User: My target is a bacterial GAF domain-containing protein: MVKRYQDLLEIARLVSWCMNRDHLIKTCLDHINQRLGKRARYLLMEGDELKLHCWVGRYECPIEQVPVHKESIVWRIVEKGEPLNLTDPIEGYQHTLAEGVKIKSIIPLRYVDSLTQEEIRVGALIVDSGKQGVPISAEDFEYLKVIGELIGAAVGKAELSEQLIESYRKKEAMVKQTTDAFRNRITIIGTISRRIVRLAKDPALVQDAEILHQEIELLESHLERFEKYREI

The starting binder is a nanobody: QVQLVESGGGLVQAGGTLKLSCAASGSTSGLNVYAWYRQAPGKQRELVASILIGFPPYYADSVKGRFTISKDNAENTLYLRMNSLKPEDTAVYYCKARSVFSSDSEAYWGQGTQVTVSS

Modelled complex:
């Protein structure tokens, strides 16, 4: 109990200042293996598929090649969003999961999008004892649910950060494209106005071209201030 | 609490058809695993067919192609349609229901209904 609290405190601190989601997830899996002596797998939702992202413990098959079908209990639990501790095989149900292990805990991983208030499903944590099929105790299952919430929080934080960075990059690119286009137009107009001043013999035309050139310089100044304000 | 009540058993000639019903009443909203078991005299209770809501049904090899399990959610009733009955199908048939989120020991069972197939 005390060591589990210390583990949870370490994980919570990593969520608070961890810059690497994958490191936090691997640390969570290591704690599960060390404290419970269980195997653990993290499945990541990528589009419409659940894929193995990382794991701990010994497997006799190439675990990274085992698919998760939409007809599996794992998929149903991810859709339902409710953790399941299977202590008995489901009546007649056939699992297609690794090594045929039927006794396991399935923890759906999720976070709440702060902008939409929608629950976003990001994957699942699967924990088992291997082929021996020893059930996960109710106490261990509660510990796993807390770890699942912490993983979900870490993924949500990482996703928000990536979205903010991408939004910023898109806005900067659009401003640069727009100001470059305007600058190109101003350069052409300025070149023509300077040619008119040099070649024109009519004093009124020269005066008009000088006024045009002054307006172009003001426009260039406005574009410079616009770029500077957004960069500050 | 949940109550399960089976009906539809009886005596039928080999090759005949029966339809068993299991009416569920009470606090049934969380139940999503439904099964038919049978127990012949002197034998252990065996799984015949099952449904996990949202998944294809399971059938024991001995009844595949002859038996059909279904659930009517509006009537809250589990069915077992038994075609091409054989004397080997003679048994007491039991209905079972539970939540996949609960342990098997918390499952609800009916009292059973006798099916007898004469040669």
């Amino acid at each position: 109990m005390v060591k589990r609290y210390q583990d949870l405190l370490e994980i919570a601190r990593l969520v608070s200042w961890c810059m690497n989601r994958d490191h936090l997830i691997k640390t969570c899996l290591d704690h599960i293996n060390q404290r419970l002596g269980k195997r653990a797998r993290y499945l990541l939702m990528e589009g419409d598929e659940l894929k193995l992202h990382c794991w701990v413990g010994r497997y006799e098959c190439p675990i990274e090649q085992v698919p998760v079908h939409k007809e599996s209990i794992v998929w149903r639990i991810v859709e339902k969003g409710e953790p399941l501790n299977l202590t008995d095989p489901i009546e007649g149900y056939q699992h297609t999961l690794a090594e045929g292990v039927k006794i396991k805990s399935i923890i759906p991983l999720r976070y709440v999008d702060s902008l939409t208030q929608e629950e976003i499903r990001v994957g699942a944590l699967i924990v088992d004892s291997g082929k021996q099929g020893v059930p996960i105790s109710a106490e261990d299952f509660e510990y796993l649910k807390v770890i699942g919430e912490l993983i979900g929080a870490a993924v949500g934080k990482a996703e928000l950060s990536e979205q903010l960075i991408e939004s910023y990059r898109k806005k900067e690119a659009m401003v640069k494209q727009t100001t470059d286009a305007f600058r190109n137009r101003i350069t052409i107009i300025g070149t023509i106005s300077r040619r008119i001043v040099r070649l024109a013999k009519d004093p009124a035309l020269v005066q008009d071209a000088e006024i045009l050139h002054q307006e172009i310089e003001l426009l260039e100044s406005h574009l410079e201030r616009f770029e500077k304000y957004r960069e500050i | 609490q949940v109550q399960l009540v089976e009906s539809g058993g009886g005596l039928v000639q080999a090759g005949g058809t029966l339809k068993l019903s299991c009416a569920a009443s009470g606090s049934t909203s969380g139940l999503n695993v439904y099964a038919w078991y049978r127990q012949a005299p002197g034998k252990q209770r065996e799984l015949v067919a099952s449904i996990l809501i949202g998944f294809p049904p399971y059938y024991a090899d001995s009844v595949k192609g002859r038996f059909t399990i279904s659930k009517d959610n509006a009537e809250n009733t589990l069915y077992l349609r038994m075609n091409s009955l054989k004397p080997e199908d003679t048994a007491v048939y039991y209905c079972k229901a539970r939540s996949v989120f609960s342990s098997d020991s918390e499952a609800y069972w009916g009292q059973g209904t006798q099916v007898t197939v004469s040669s």

Where does it sit?

Expert: Its CDR2 loop lies against target Arg76, Ile90 and Tyr93, while CDR3 reaches target Ile77, Lys80, Leu84 and Asp88. Binder Lys96 and Arg98 form salt bridges with target Glu91. Numbering is sequential along each chain, with no antibody scheme. Every structure and binding outcome here is computed, and none is measured.

User: With that as the template, what does p.Ile53Leu + p.Phe55Leu + p.Val100Ala + p.Asp104Gly do to the binder?

Expert: Computed binding goes down. In the template, Phe55 rests against target Arg76 and Tyr93, and binder Val100 against target Leu84 and Ile90. Smaller side chains may cover these surfaces less well, but the candidate has no reliable placement to confirm that.

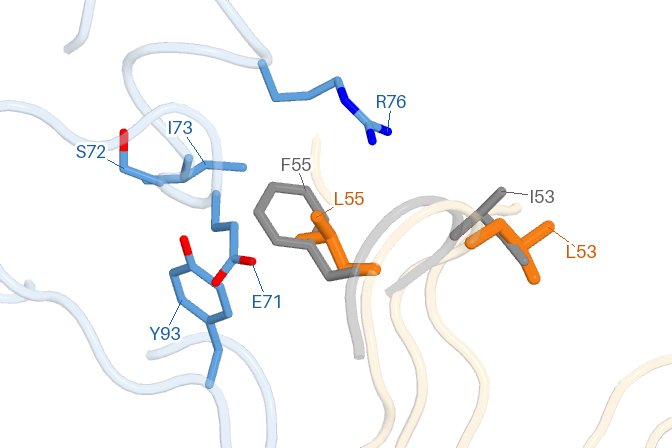
Overlay of p.Phe55Leu and p.Ile53Leu near target Arg76 and Tyr93, with old side chains gray, new ones orange and target residues blue. These views use one predicted model apiece and draw its polar contacts as dashes; the text goes by what most predictions agree on, which may be fewer bonds.

User: What about p.Gly54Lys + p.Tyr58Trp + p.Arg98Leu + p.Asp104Asn?

Expert: This candidate is expected to be a weaker binder, and its position is uncertain. Leucine cannot keep the salt bridge from binder Arg98 to target Glu91, and the new lysine would put positive charge near target Arg76. Either could contribute.

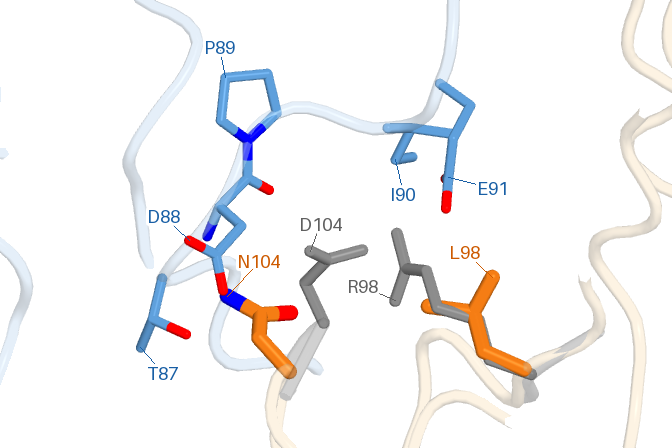
Overlay of p.Asp104Asn and p.Arg98Leu near target Asp88 and Glu91.

User: And p.Ile53Tyr alone?

Expert: It is predicted to be deleterious. Binder Ile53 hydrogen-bonds to target Arg76 through its backbone, which tyrosine could also do. That contact does not explain why the candidate lacks a dependable pose.

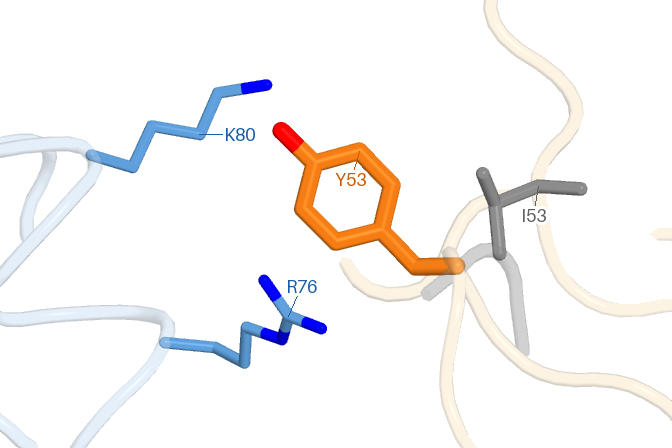
The replacement p.Ile53Tyr beside target Arg76 and Lys80.

User: How does p.Val33Tyr + p.Phe55Tyr + p.Phe101Thr fare?

Expert: The combination is expected to hurt, so the starting design remains the template. Binder Phe101 lies against target Ile77, Lys80, Glu82 and Leu84, a patch probably too broad for threonine. Tyrosine at binder position 33 also adds bulk beside target Glu91. No trustworthy new contacts emerge.

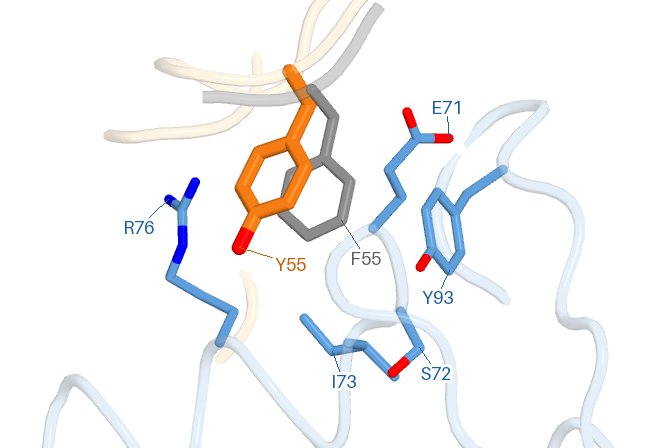
Overlay of p.Phe55Tyr near target Glu71, Ser72, Arg76 and Tyr93.

User: What about p.Ile51Tyr + p.Phe55Tyr + p.Phe101Thr + p.Ser105His?

Expert: Computed binding goes up sharply, and this becomes the template. The pose shifts: binder Tyr55 lies along target Ile73, Arg76, Ile77 and Lys80, taking over part of the helical surface that binder Phe101 covered. An aromatic ring suits those isoleucines and the long carbon stems of arginine and lysine. Binder Thr101 makes a backbone hydrogen bond to target Thr87. Binder Tyr51 only grazes target Tyr93, and binder His105 has no steady contact.

Target Glu91 loses its salt bridge to binder Lys96 but gains a hydrogen bond from framework Tyr37, and the backbone of binder Leu52 now bonds to target Tyr93. The previous candidate also carries Tyr55 and Thr101, so their value seems to depend on context.

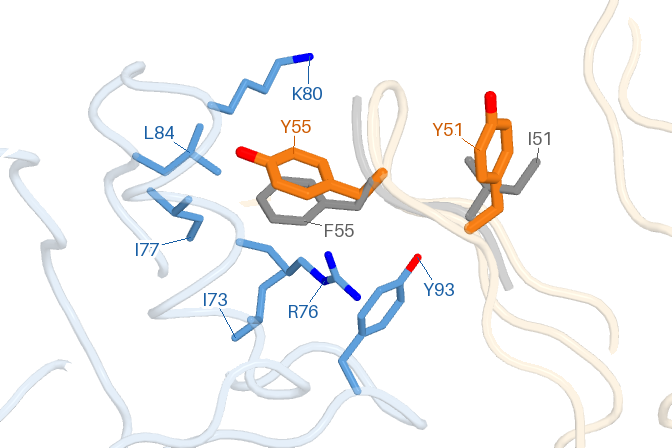
Overlay of p.Phe55Tyr and p.Ile51Tyr near target Ile73, Arg76, Ile77, Lys80 and Tyr93.

User: What follows from p.Ser50Arg + p.Val100Ala + p.Thr101Ile?

Expert: It is predicted to weaken binding greatly, leaving no clear pose. Binder Ser50 hydrogen-bonds to the backbone of target Glu91, where arginine may be too long. Alanine would also trim the nonpolar contact of binder Val100 with target Leu86 and Ile90.

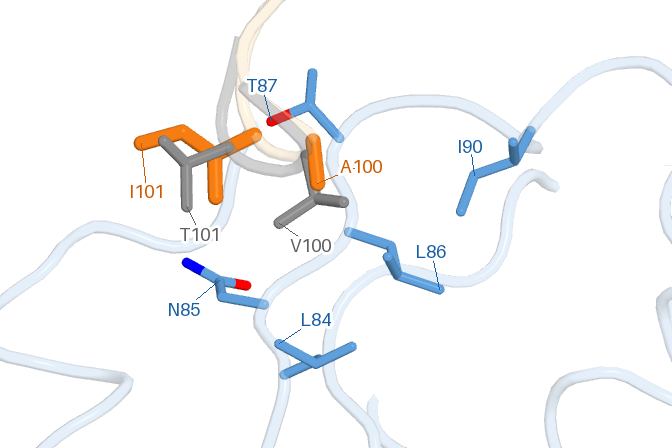
Overlay of p.Val100Ala and p.Thr101Ile near target Leu86, Thr87 and Ile90.

User: And p.Tyr51Ala + p.Leu52Asn + p.Val100Met?

Expert: This is expected to be a far weaker binder. The template's Leu52 and Val100 both touch target Ile90. Polar asparagine and longer methionine may fit that hydrophobic spot poorly, though the new arrangement is unresolved.

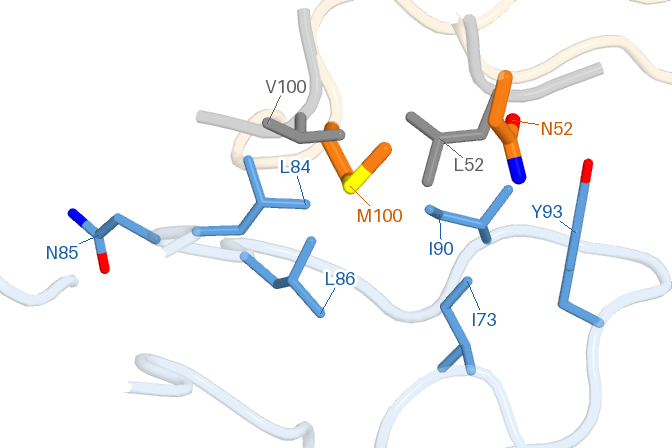
Overlay of p.Val100Met and p.Leu52Asn near target Leu86, Ile90 and Tyr93.

User: How about p.Val33Leu + p.Tyr51Ile + p.Tyr55Phe + p.Arg98Gln?

Expert: Computed binding drops steeply, and the candidate cannot be placed reliably. Binder positions 51 and 55 revert to their starting residues, which may undermine the shifted pose. The other replacements alter side chains that touch target Ile90 and bond to the backbone of target Pro89, so the cause is not isolated.

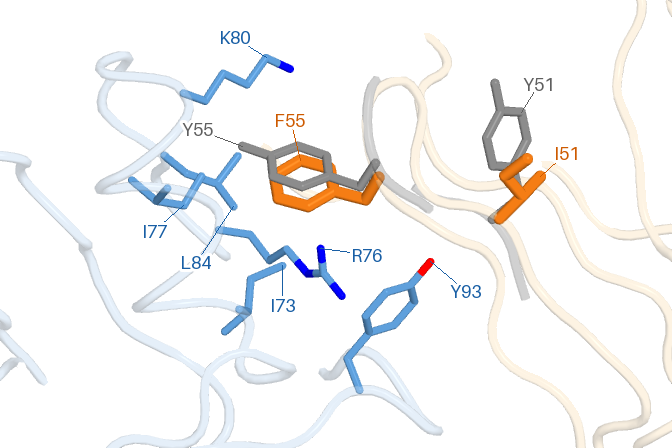
The replacements p.Tyr55Phe and p.Tyr51Ile beside target Arg76, Ile77 and Tyr93.

User: What does p.Ser50Leu + p.Thr101Asn + p.Ser103His + p.Asp104His do?

Expert: It is predicted to be strongly deleterious. Leucine lacks serine's hydroxyl for bonding to the backbone of target Glu91, and the histidines could crowd CDR3 against target Thr87 and Asp88. Without a credible pose, both explanations are tentative.

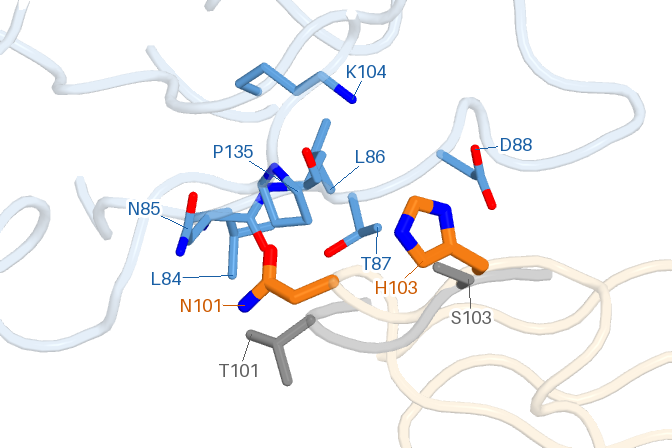
Overlay of p.Thr101Asn and p.Ser103His near target Asn85, Thr87 and Asp88.

User: And p.Val33Tyr + p.Tyr58Pro + p.Ser99Asn?

Expert: These replacements are expected to help, and they join the template. Where valine touched target Ile90, binder Tyr33 also reaches target Tyr93 and hydrogen-bonds to the backbone of target Glu91. Its ring and hydroxyl plausibly suit this partly nonpolar loop, though no replacement earns sole credit. Binder Pro58 keeps the contacts with target Gly92 and Tyr93, and binder Asn99 brushes target Thr87.

Nearby, binder Arg98 trades its bond to target Pro89 for a salt bridge with target Asp88. Binder Val100 leaves target Leu86 and gains a backbone bond to target Thr87, as binder Thr101 loses its own.

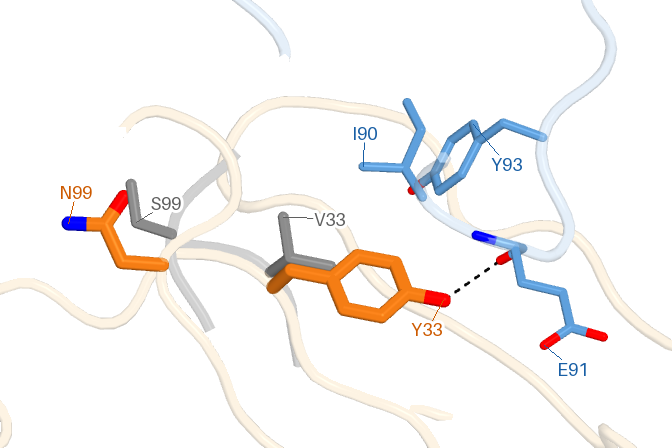
The replacements p.Val33Tyr and p.Ser99Asn with target Ile90, Glu91 and Tyr93.

User: What about p.Gly54Ala + p.Tyr55Ser + p.Arg98Phe + p.His105Phe?

Expert: A much weaker binder is expected, with no settled pose. Serine probably cannot span the target helix as binder Tyr55 does, and the phenylalanines bring purely nonpolar rings to the polar target residues Thr87 and Asp88.

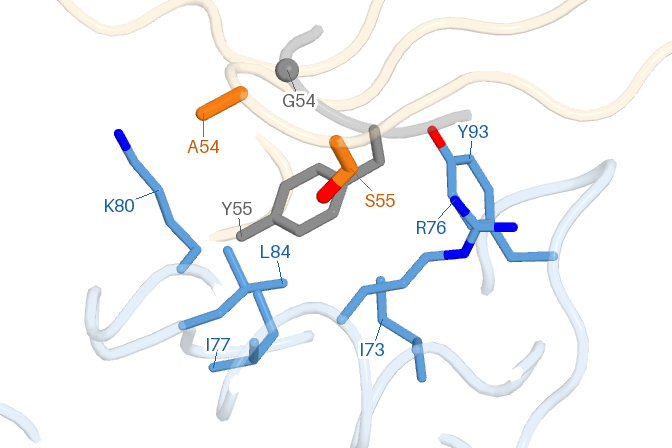
The replacements p.Tyr55Ser and p.Gly54Ala beside target Ile73, Arg76, Ile77 and Lys80.

User: How does p.Tyr33Leu + p.Leu52Pro + p.Ser102Asp compare?

Expert: It is expected to hurt badly. Leucine cannot reproduce the hydrogen bond from binder Tyr33 to target Glu91. Proline may disturb the backbone bond from binder Leu52 to target Tyr93, and aspartate adds negative charge near target Asp88. The candidate's own contacts remain uncertain.

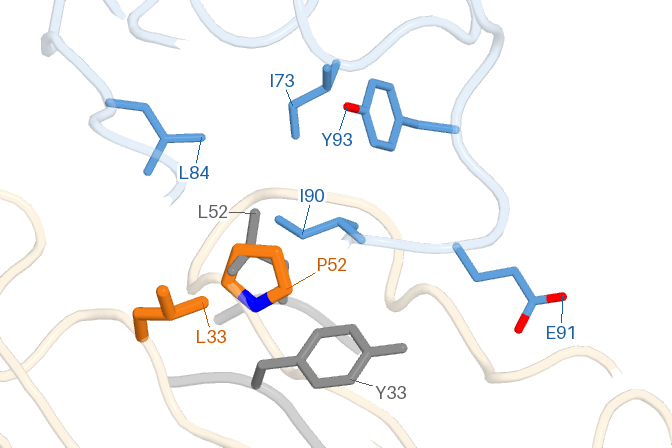
The replacements p.Leu52Pro and p.Tyr33Leu beside target Ile90, Glu91 and Tyr93.

User: And p.Ser50Tyr + p.Tyr51Asp + p.Tyr55Arg + p.Thr101Ser?

Expert: Computed binding falls a long way, and no convincing complex results. Arginine at binder position 55 may be repelled by target Arg76 and Lys80, while tyrosine may overfill the space binder Ser50 occupies beside target Glu91.

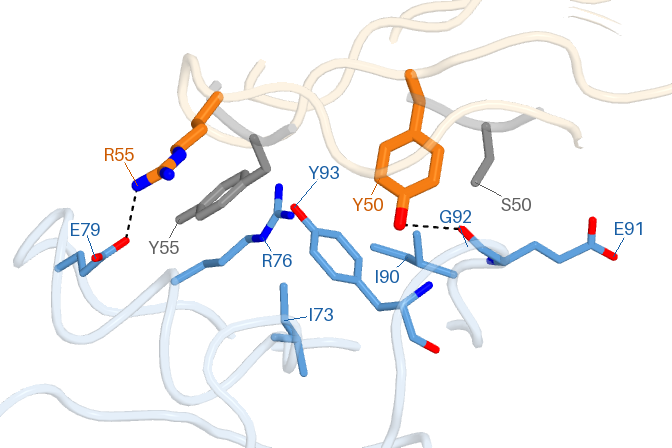
The replacements p.Tyr55Arg and p.Ser50Tyr beside target Arg76, Glu91 and Tyr93.

User: What happens with p.Leu52Ala + p.Tyr55Asn + p.Thr101Pro?

Expert: The set is predicted to weaken binding severely. Shrinking binder Leu52 and Tyr55 likely sacrifices packing against target Tyr93 and the helix. Proline could also distort CDR3 beside target Leu84 and Asn85, but the pose is too doubtful to tell.

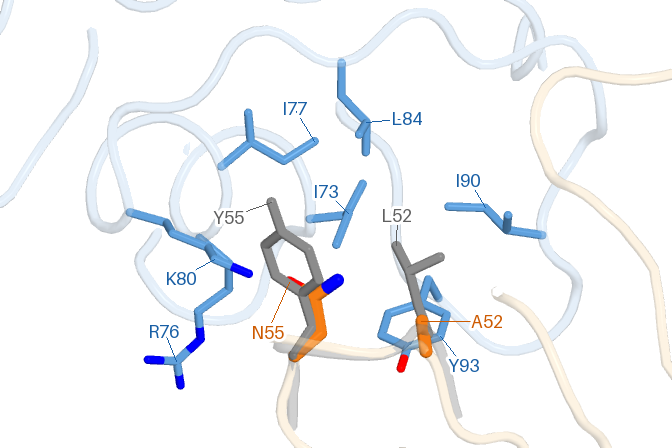
Overlay of p.Tyr55Asn and p.Leu52Ala near target Ile73, Ile77, Ile90 and Tyr93.

User: How about p.Tyr33Val + p.Tyr55Gly + p.Pro58Tyr + p.His105Gly?

Expert: This is predicted to be highly deleterious, with no dependable placement. Besides reverting binder positions 33 and 58, it removes the side chains resting on the target helix and target Thr87. The glycines may also loosen both binder loops.

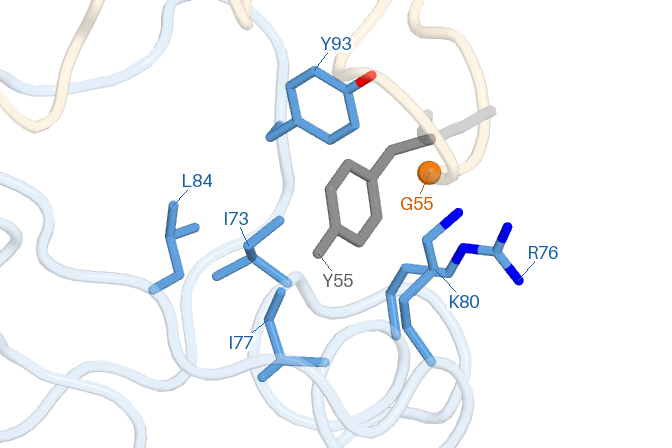
The replacement p.Tyr55Gly beside target Ile73, Arg76, Ile77 and Lys80.

User: And p.Tyr51Ile + p.Tyr55Phe + p.Pro58Tyr?

Expert: Computed binding goes down sharply. The template's contacts explain little: phenylalanine could still cover the helix, and binder Tyr51 only skims target Tyr93. Yet both candidates that revert positions 51 and 55 together lack a clear pose, suggesting that one or both tyrosines support it.

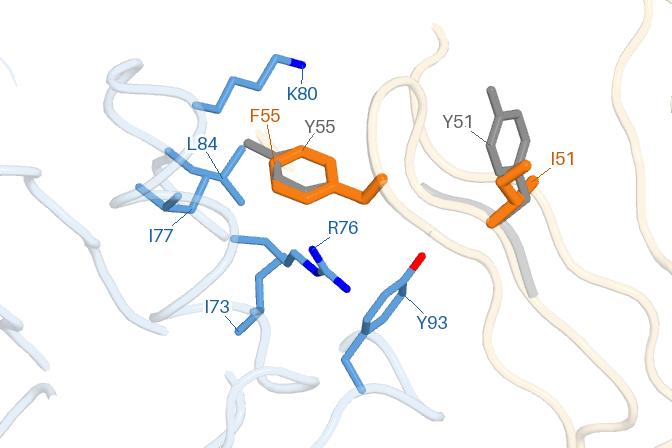
The replacements p.Tyr55Phe and p.Tyr51Ile beside target Ile73, Lys80 and Tyr93.

User: What does p.Arg98Gln do alone?

Expert: It is predicted to strengthen binding and is carried forward. Binder Gln98 still lies against target Asp88 but gives up the salt bridge, so the contacts do not explain the gain. A shorter, neutral polar side chain may be easier to accommodate. The same replacement appears in an earlier, unfavorable combination, showing how a group can mask a useful member or change its effect.

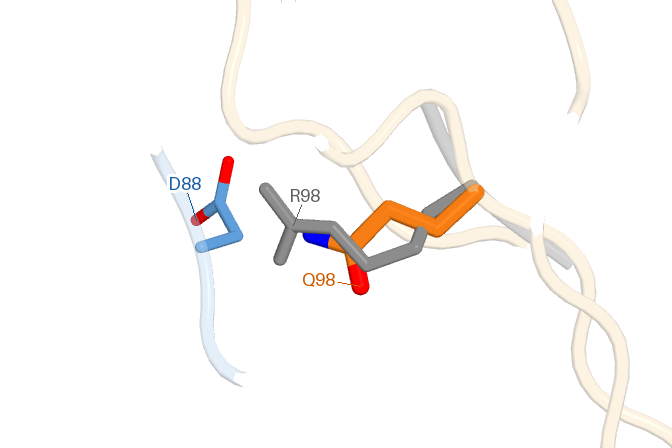
The replacement p.Arg98Gln beside target Asp88.

User: Which design is best overall, and what does this target want?

Expert: That candidate is best, with a confidently modelled interface and far stronger predicted binding than the start. It carries p.Val33Tyr + p.Ile51Tyr + p.Phe55Tyr + p.Tyr58Pro + p.Arg98Gln + p.Ser99Asn + p.Phe101Thr + p.Ser105His.

Its sequence is: QVQLVESGGGLVQAGGTLKLSCAASGSTSGLNYYAWYRQAPGKQRELVASYLIGYPPPYADSVKGRFTISKDNAENTLYLRMNSLKPEDTAVYYCKAQNVTSSDHEAYWGQGTQVTVSS

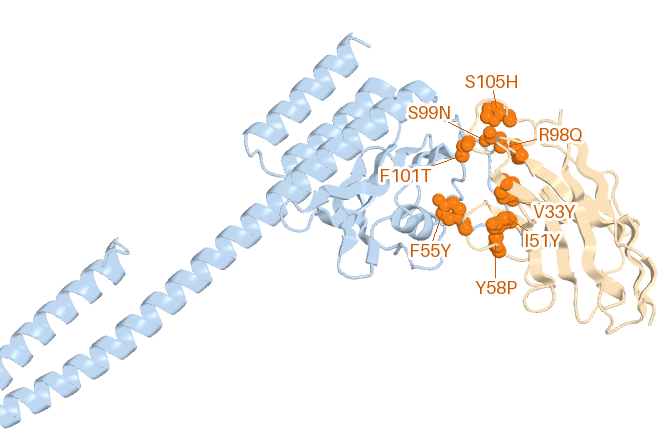
The whole final complex, with the target pale blue, the binder pale orange and side chains that differ from the start as orange spheres.

The predictions favor tyrosine at binder position 55 across target Ile73, Arg76, Ile77 and Lys80, accompanied by binder Tyr51. Around target Ile90 and Tyr93, they favor nonpolar packing from binder Tyr33, Leu52 and Pro58. Target Glu91 takes hydrogen bonds from the hydroxyl-bearing binder residues Tyr33, Tyr37 and Ser50.

In CDR3, compact Val100 and Ser102 make backbone bonds to target Thr87, and binder Thr101 covers target Leu84 and Asn85. Polar binder residues Gln98 and His105 meet target Asp88, where a salt bridge appears unnecessary.

The predictions disfavor small or positively charged residues at binder position 55, bulk at 50, and loss of leucine at 52. Those warnings come from combined replacements, so each is less certain than the isolated preference for glutamine over arginine at 98.